# Variants of a helical minibinder against a Streptomycetaceae 8-oxo-dGTP diphosphatase

The surface covered by the binder on the target, an 8-oxo-dGTP diphosphatase from Streptomycetaceae, comprised the largely nonpolar face of a helix near the C-terminus, the loop following it, and neighboring strands and loops. The binder was a helical protein of 77 residues. All structures and effects on binding were computed, not measured.

Target sequence: MTGTRIVVGAAILHRGRLLAACRSAPAALAGGWEFPGGKVEPGEDETAALVRECREELGVTVRPVRRLPGAWPLGKGYVLHVWLADLVSGEPRPLQDHSEVRWLAPAAVADLDWLAADRPAVDLVAAVMGEPATGKRVIGDESLPMRR

Starting binder sequence: SEEEYQKYIKLIMEEVEKDNKKQTEPEFILTEKEKELFLMVLEQQSEKSLKIILKLLKSGLEQVAEIVRFIIDYHLQ

Predicted complex (target, then binder):
Amino acid sequence: MTGTRIVVGAAILHRGRLLAACRSAPAALAGGWEFPGGKVEPGEDETAALVRECREELGVTVRPVRRLPGAWPLGKGYVLHVWLADLVSGEPRPLQDHSEVRWLAPAAVADLDWLAADRPAVDLVAAVMGEPATGKRVIGDESLPMRR
Amino acid sequence: SEEEYQKYIKLIMEEVEKDNKKQTEPEFILTEKEKELFLMVLEQQSEKSLKIILKLLKSGLEQVAEIVRFIIDYHLQ
């Protein structure tokens, strides 16, 4: 892996809500909202880093589900990869590097003061969270999950 | 309204078709089956969700095929 340094961010979805974390440091980032996460360590898989960082920063266990399409520059040779993740256990608390954590309903996601570097990933997550249509579904050979 | 709801679905599928015709790399060309699956997913989304999806597809920030496949996989898993 020459030159590429990966930061993972967790898009934790639970009961139709997205977890956001408000940075407490450094001063340049304080007050901005982000996906919790951190740098992938040497020899560590991205999913292992995601689980480790969520445990350290939030006190929760997550299950990485799927990486979002895209990779977003963070500067200094770092690139952000964001993973959808399920909350397996624990109540998120801002244990490290964050002043606040917040569960967002779909309608609230776009209005949060996200860090600029996170915004492209936020737009993707918002696109899949959305508000489901009332009562409609298509009946056929392949059943679709009802999203309400 | 129902008219606006159907308008957004139409606009989204037009963006998909427009992008598909511009692509030269096979991995970024959506198949007819993928477009059918995407339409089925869209028909289960709210009007607000459709507006978000349309904005995302028009943004040019990511490959349309990757966005579409992500949305399909998320809803049909």

Initially, Ile52, Ile53 and Leu56 in binder helix 3 lay against the target helix around Leu124 and Ala127. Phe70 and Tyr74 in binder helix 4 covered the adjacent patch around target Val128, while binder Gln44 and Ser46 formed backbone hydrogen bonds with the target loop. Each mutant was built on and compared with the working design, the best sequence up to that point. Mutations were carried forward only where stated.

## 1. E2H

E2H, in helix 1, left predicted binding essentially unchanged. Glu2 had formed a salt bridge with target Lys136, whereas histidine found no lasting partner. Hydrogen bonds from binder Gln44 and Ser49 to the target loop also disappeared, suggesting that these polar links contributed little here.

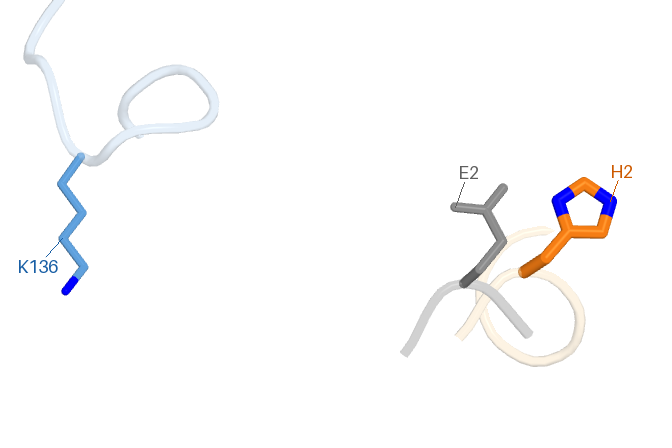
E2H beside target Lys136, with the old side chain in gray, the new one in orange and the target in blue. Here and below, any dashes link polar atoms that lie close in one sampled model; some don't hold up in repeat predictions, and the text doesn't count them.

## 2. L56Y

The helix 3 mutation L56Y was neither favored nor disfavored by the calculation. Tyrosine preserved leucine's contact with target Leu124 and also reached Asp123, so the site appeared to accommodate a ring without benefiting from it.

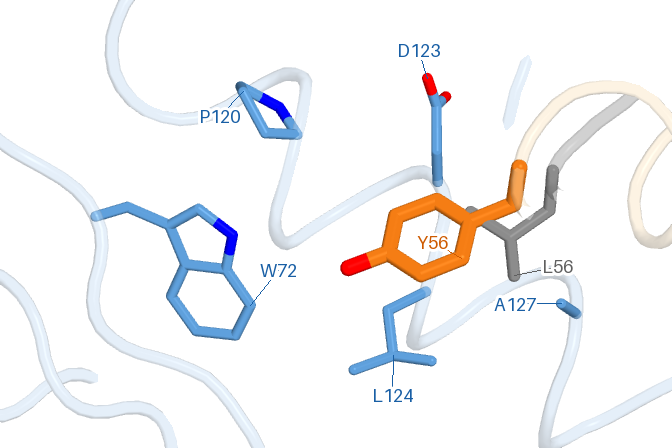
L56Y with target Trp72, Pro120, Asp123, Leu124 and Ala127.

## 3. L76K

L76K, near the end of helix 4, came out level in the prediction. Leu76 had made no consistent contact with the target, which may explain the tolerance of a charge, although the mutant could not be positioned reliably.

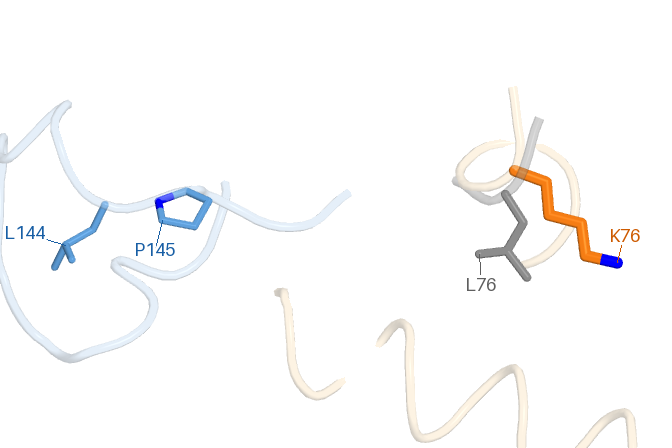
L76K with target Leu144 and Pro145.

## 4. I52T, F70D and I71Q

The mutant combining I52T, F70D and I71Q was expected to be a weaker binder. Ile52 had rested on target Ala126 and Ala127, Phe70 had spanned a patch including target Leu68, Pro69 and Leu84, and Ile71 had grazed target Val128. The new binding arrangement was uncertain. Polar side chains probably suited this nonpolar surface poorly, but their individual effects could not be separated.

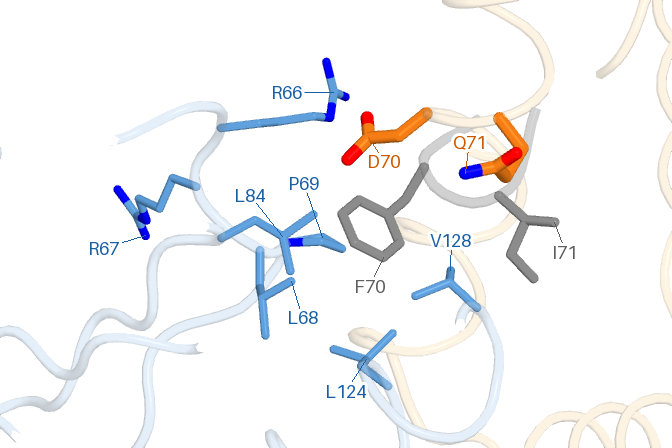
F70D and I71Q superimposed on the working design's pose, with target Leu68, Pro69, Leu84 and Val128.

## 5. I52M

I52M, in helix 3, had no appreciable effect on predicted affinity. Methionine touched target Ala126 but gave up Ala127, and binder Tyr74 lost target Leu84. A flexible hydrophobic residue seemed an adequate substitute for the branched one.

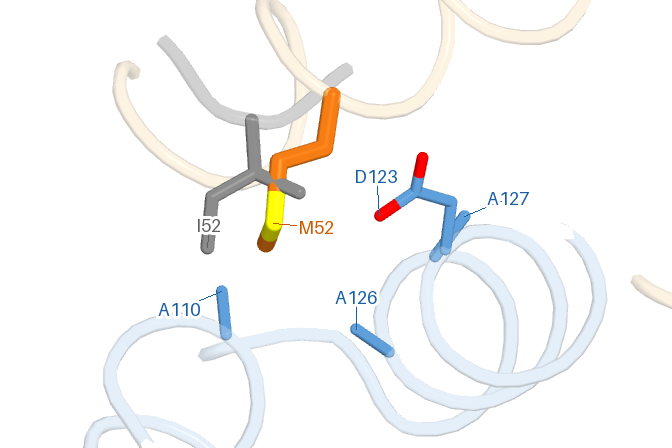
I52M with target Ala110, Asp123, Ala126 and Ala127.

## 6. Y5R

Y5R, in helix 1, was favored by the calculation and entered the working design. Tyrosine had only brushed target Ala133, whereas arginine packed against it, despite the nearby positive charge of target Lys136. Binder Ser49, Glu66 and Tyr74 also gained packing with target Glu131, Pro69 and Met129, respectively. The closer fit may have outweighed any repulsion.

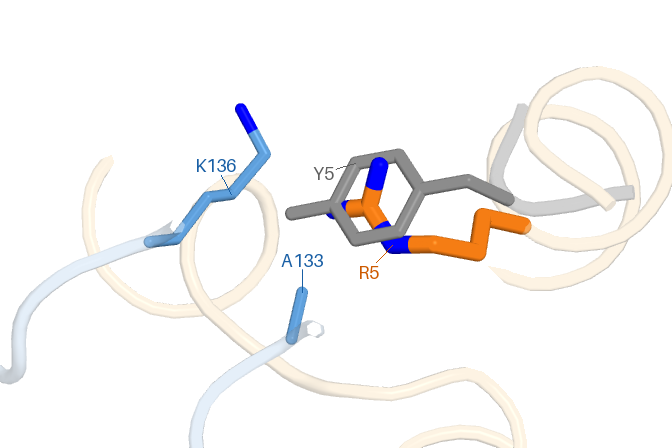
Y5R with target Ala133 and Lys136.

## 7. K48T, I71L and D73N

Together, K48T, I71L and D73N made the design less likely to bind, by the model. Lys48 in helix 3 had lightly touched target Ala107 and Glu131. In helix 4, Ile71 had lain against target Val128, while Asp73 had no persistent partner at this stage. Altered packing at Val128 was one possible cause, but the mutations were not separated and no dependable complex was obtained.

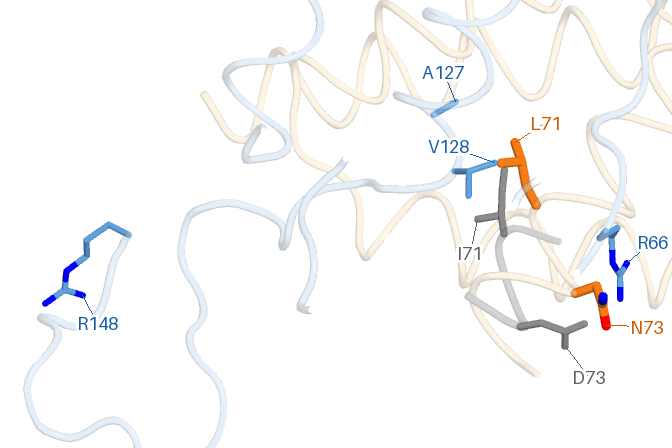
I71L and D73N with target Arg66, Ala127, Val128 and Arg148.

## 8. E62F

With E62F, in the loop before helix 4, predicted binding stayed about the same. Glutamate had lacked a stable contact, while phenylalanine reached target Pro69, Trp72, Pro120 and Leu124. Binder Ser46 and Ser49 meanwhile lost interactions around target Glu131, possibly offsetting the added hydrophobic packing.

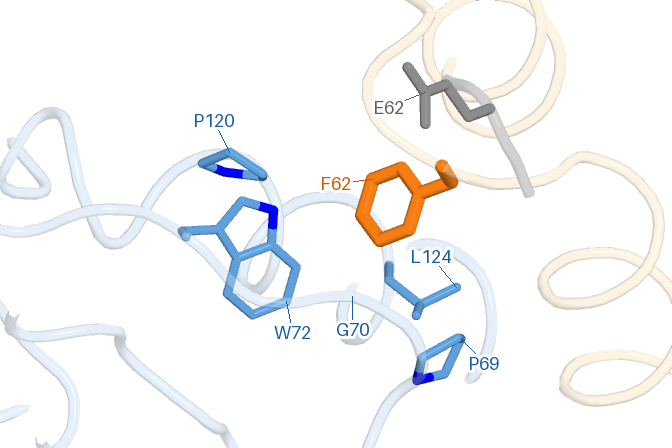
E62F with target Pro69, Trp72, Pro120 and Leu124, with the earlier binder superimposed on the new pose.

## 9. Y74L

Y74L, in helix 4, was expected to reduce affinity. Tyrosine had bridged target Leu13, on a strand, and Val128 and Met129, at the end of the target helix. Leucine was perhaps too short to span that space, though its placement remained unresolved.

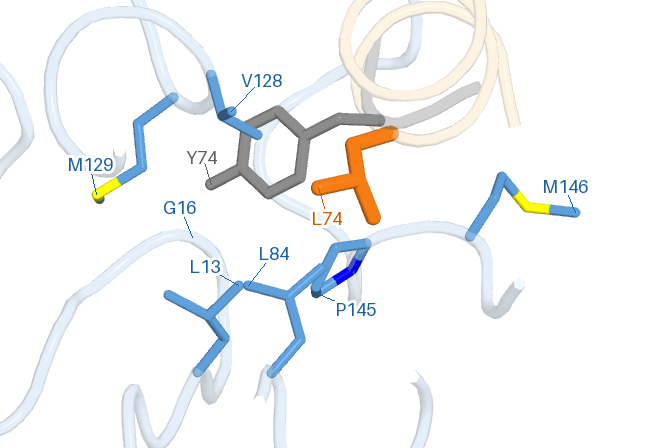
Y74L overlaid on the working design's pose, with target Leu13, Leu84, Val128 and Met129.

## 10. H75N

The helix 4 mutant H75N came out behind in the prediction. Both histidine and asparagine hydrogen-bonded to the backbone of target Val128, so that contact did not explain the result. Elsewhere, binder Ser49, Glu66 and Ile71 lost packing, while binder Ile52 gained a contact and Lys55 a salt bridge with target Asp123.

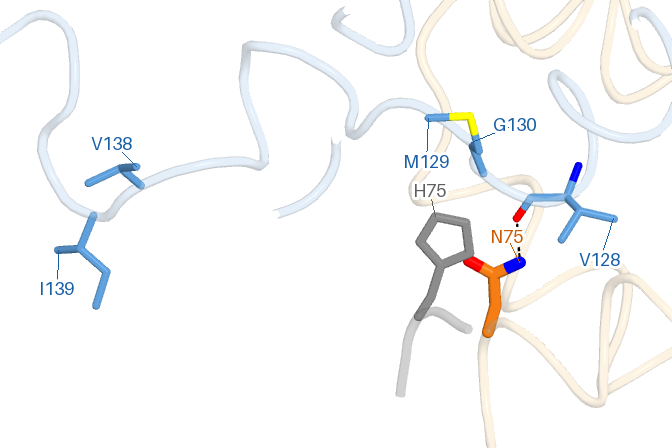
H75N with target Val128, Met129 and Gly130.

## 11. S46Y

The calculation disfavored S46Y, in the loop before helix 3. Serine had held target Glu131 through backbone pairing, a further hydrogen bond and packing. A bulky ring may have disrupted this close approach, but the mutant's geometry was too uncertain to confirm it.

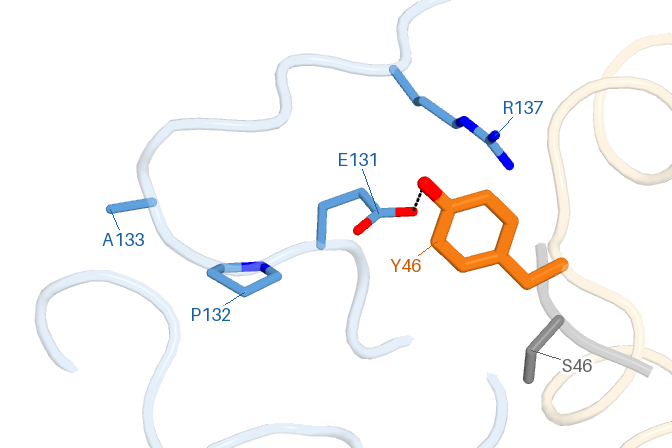
S46Y with target Glu131, Pro132, Ala133 and Arg137.

## 12. R5Q, S46K and F70D

Combining R5Q, S46K and F70D gave a mutant expected to be a much weaker binder. The original residues had engaged target Ala133, Glu131 and the patch from Arg66 to Pro69, respectively. No reliable pose emerged. Burying aspartate against nonpolar residues is generally costly, but any of the three mutations could have contributed.

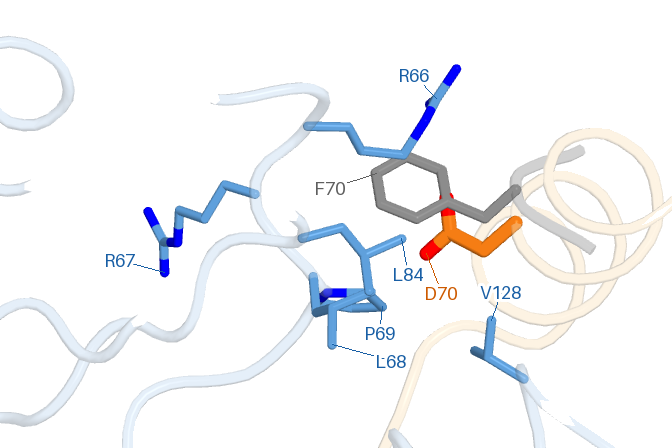
F70D with target Arg66, Leu68, Pro69 and Leu84.

## 13. I67V, F70N and Y74V

The I67V, F70N and Y74V mutant fell far behind in the prediction. Ile67 had contacted target Leu124, while the two rings had covered the adjoining target surface, including Leu13, Leu68 and Val128. Shrinking all three side chains, and making one polar, probably removed much of the hydrophobic face of helix 4, although the complex could not be modelled with confidence.

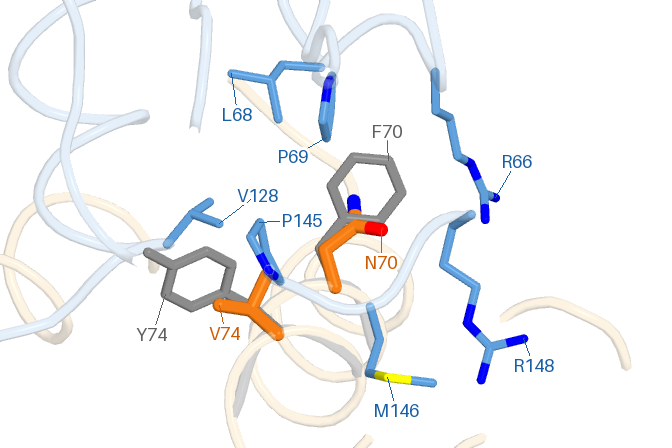
Y74V and F70N placed on the working design's pose, with target Arg66, Leu68, Pro69 and Val128.

## 14. L56V

L56V was expected to enhance affinity greatly and was carried forward alongside Y5R. Leucine had contacted only target Leu124, whereas valine nestled against Asp123, Leu124 and Ala127. Binder Lys55 gained a salt bridge with target Asp123, though binder Glu66 lost target Pro69. Since the larger tyrosine had brought no benefit here, the compact side chain may have let helix 3 sit closer to the target helix.

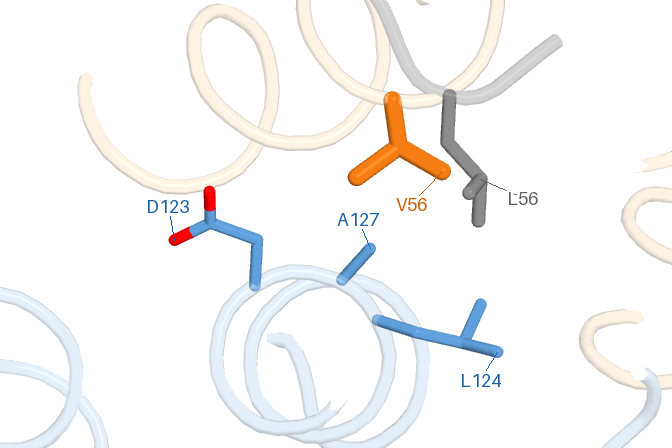
L56V with target Asp123, Leu124 and Ala127.

## 15. I71M

By the model, the helix 4 mutant I71M was about as likely to bind as the working design. Methionine retained isoleucine's contact with target Val128 and added Ala127, but the extra reach gave no evident advantage.

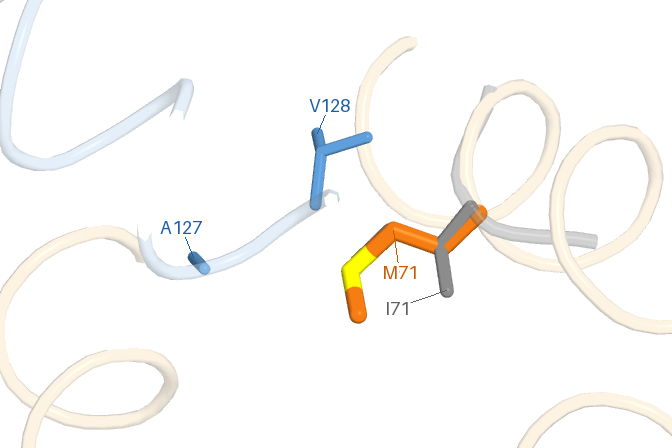
I71M with target Ala127 and Val128.

## 16. R5V

R5V was disfavored by the calculation. Valine did not maintain arginine's contact with target Ala133, and a new backbone hydrogen bond from binder Glu43 to target Lys136 apparently failed to compensate. Arginine's advantage over both valine and tyrosine suggested that this helix 1 position benefited from length combined with flexibility.

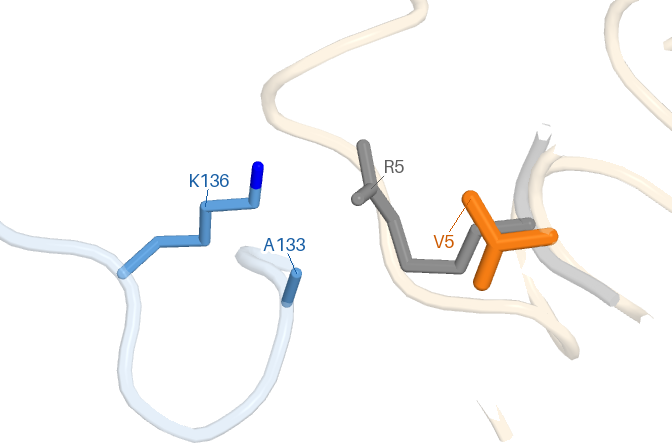
R5V with target Ala133 and Lys136.

## 17. E62F, F70L and H75N

E62F, F70L and H75N together came out ahead in the prediction, and all three joined the working design. Glu62 had touched target Gly70, whereas Phe62 lay against target Pro69, Trp72 and Leu124. Binder Leu70 kept only target Arg66 and Pro69 from phenylalanine's broader footprint, and Asn75 preserved the hydrogen bond to target Val128. Binder Leu61, Glu66 and Ile71 gained contacts with target Trp72, Pro69 and Ala127, respectively.

On an earlier working design, E62F alone had been neutral and H75N unfavorable, and F70L was never examined alone. The smaller residue at binder position 70 may have helped the neighboring loop settle onto the target, but no single mutation could be credited.

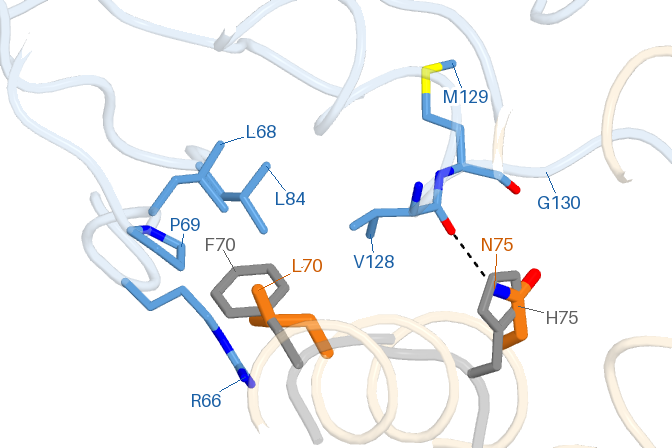
F70L and H75N with target Arg66, Pro69, Leu84 and Val128.

## 18. K48R

K48R, in helix 3, made little difference to computed binding. Lysine had hydrogen-bonded to the backbone of target Ala107 and formed a salt bridge with Asp111. Arginine instead leaned on Ala107 and paired with target Glu131, apparently an even exchange.

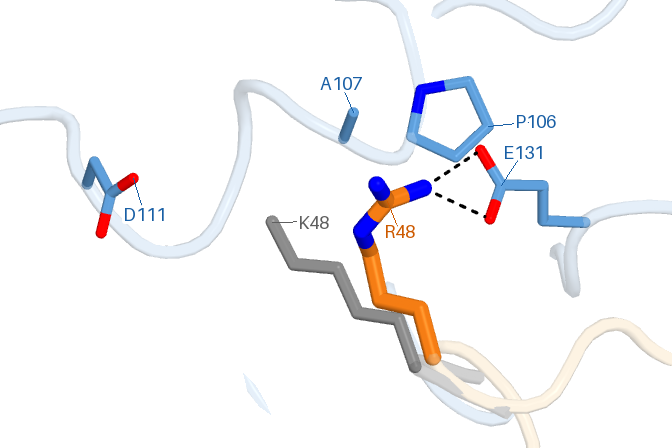
K48R with target Pro106, Ala107, Asp111 and Glu131.

## Final design and preferences of the target

The best design carried Y5R, L56V, E62F, F70L and H75N. It was expected to be a much stronger binder than the starting sequence, and its interface was modelled with confidence.

Final binder sequence: SEEERQKYIKLIMEEVEKDNKKQTEPEFILTEKEKELFLMVLEQQSEKSLKIILKVLKSGLFQVAEIVRLIIDYNLQ

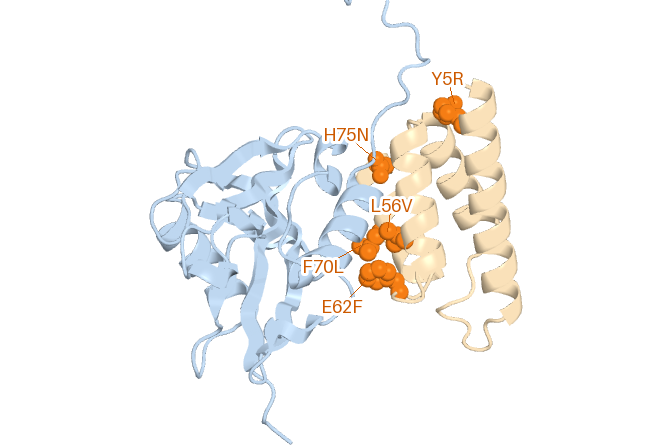
The final complex, with the target in pale blue, the binder in pale orange and the side chains differing from the start as orange spheres.

The predictions favored a hydrophobic binder face, formed by positions 52, 53, 56, 67 and 71, over target Leu124, Ala126, Ala127 and Val128. Compact valine was preferred to leucine or tyrosine at 56, while methionine was tolerated at 52 and 71. Beside this core, they favored tyrosine over leucine at binder position 74, and Phe62, Leu70 and Asn75 as a set, with the phenylalanine against target Pro69 and Trp72.

At the rim, the preferred design had a long arginine at 5 reaching target Ala133, a small hydrogen-bonding serine at 46 beside target Glu131, and lysines at 48 and 55 paired with target Asp111 and Asp123. The predictions argued against a bulky residue at 46, a short one at 5, and combinations that stripped hydrophobic side chains from helix 4, including every one with a polar residue at 70. Additional contacts alone did not reliably raise predicted affinity.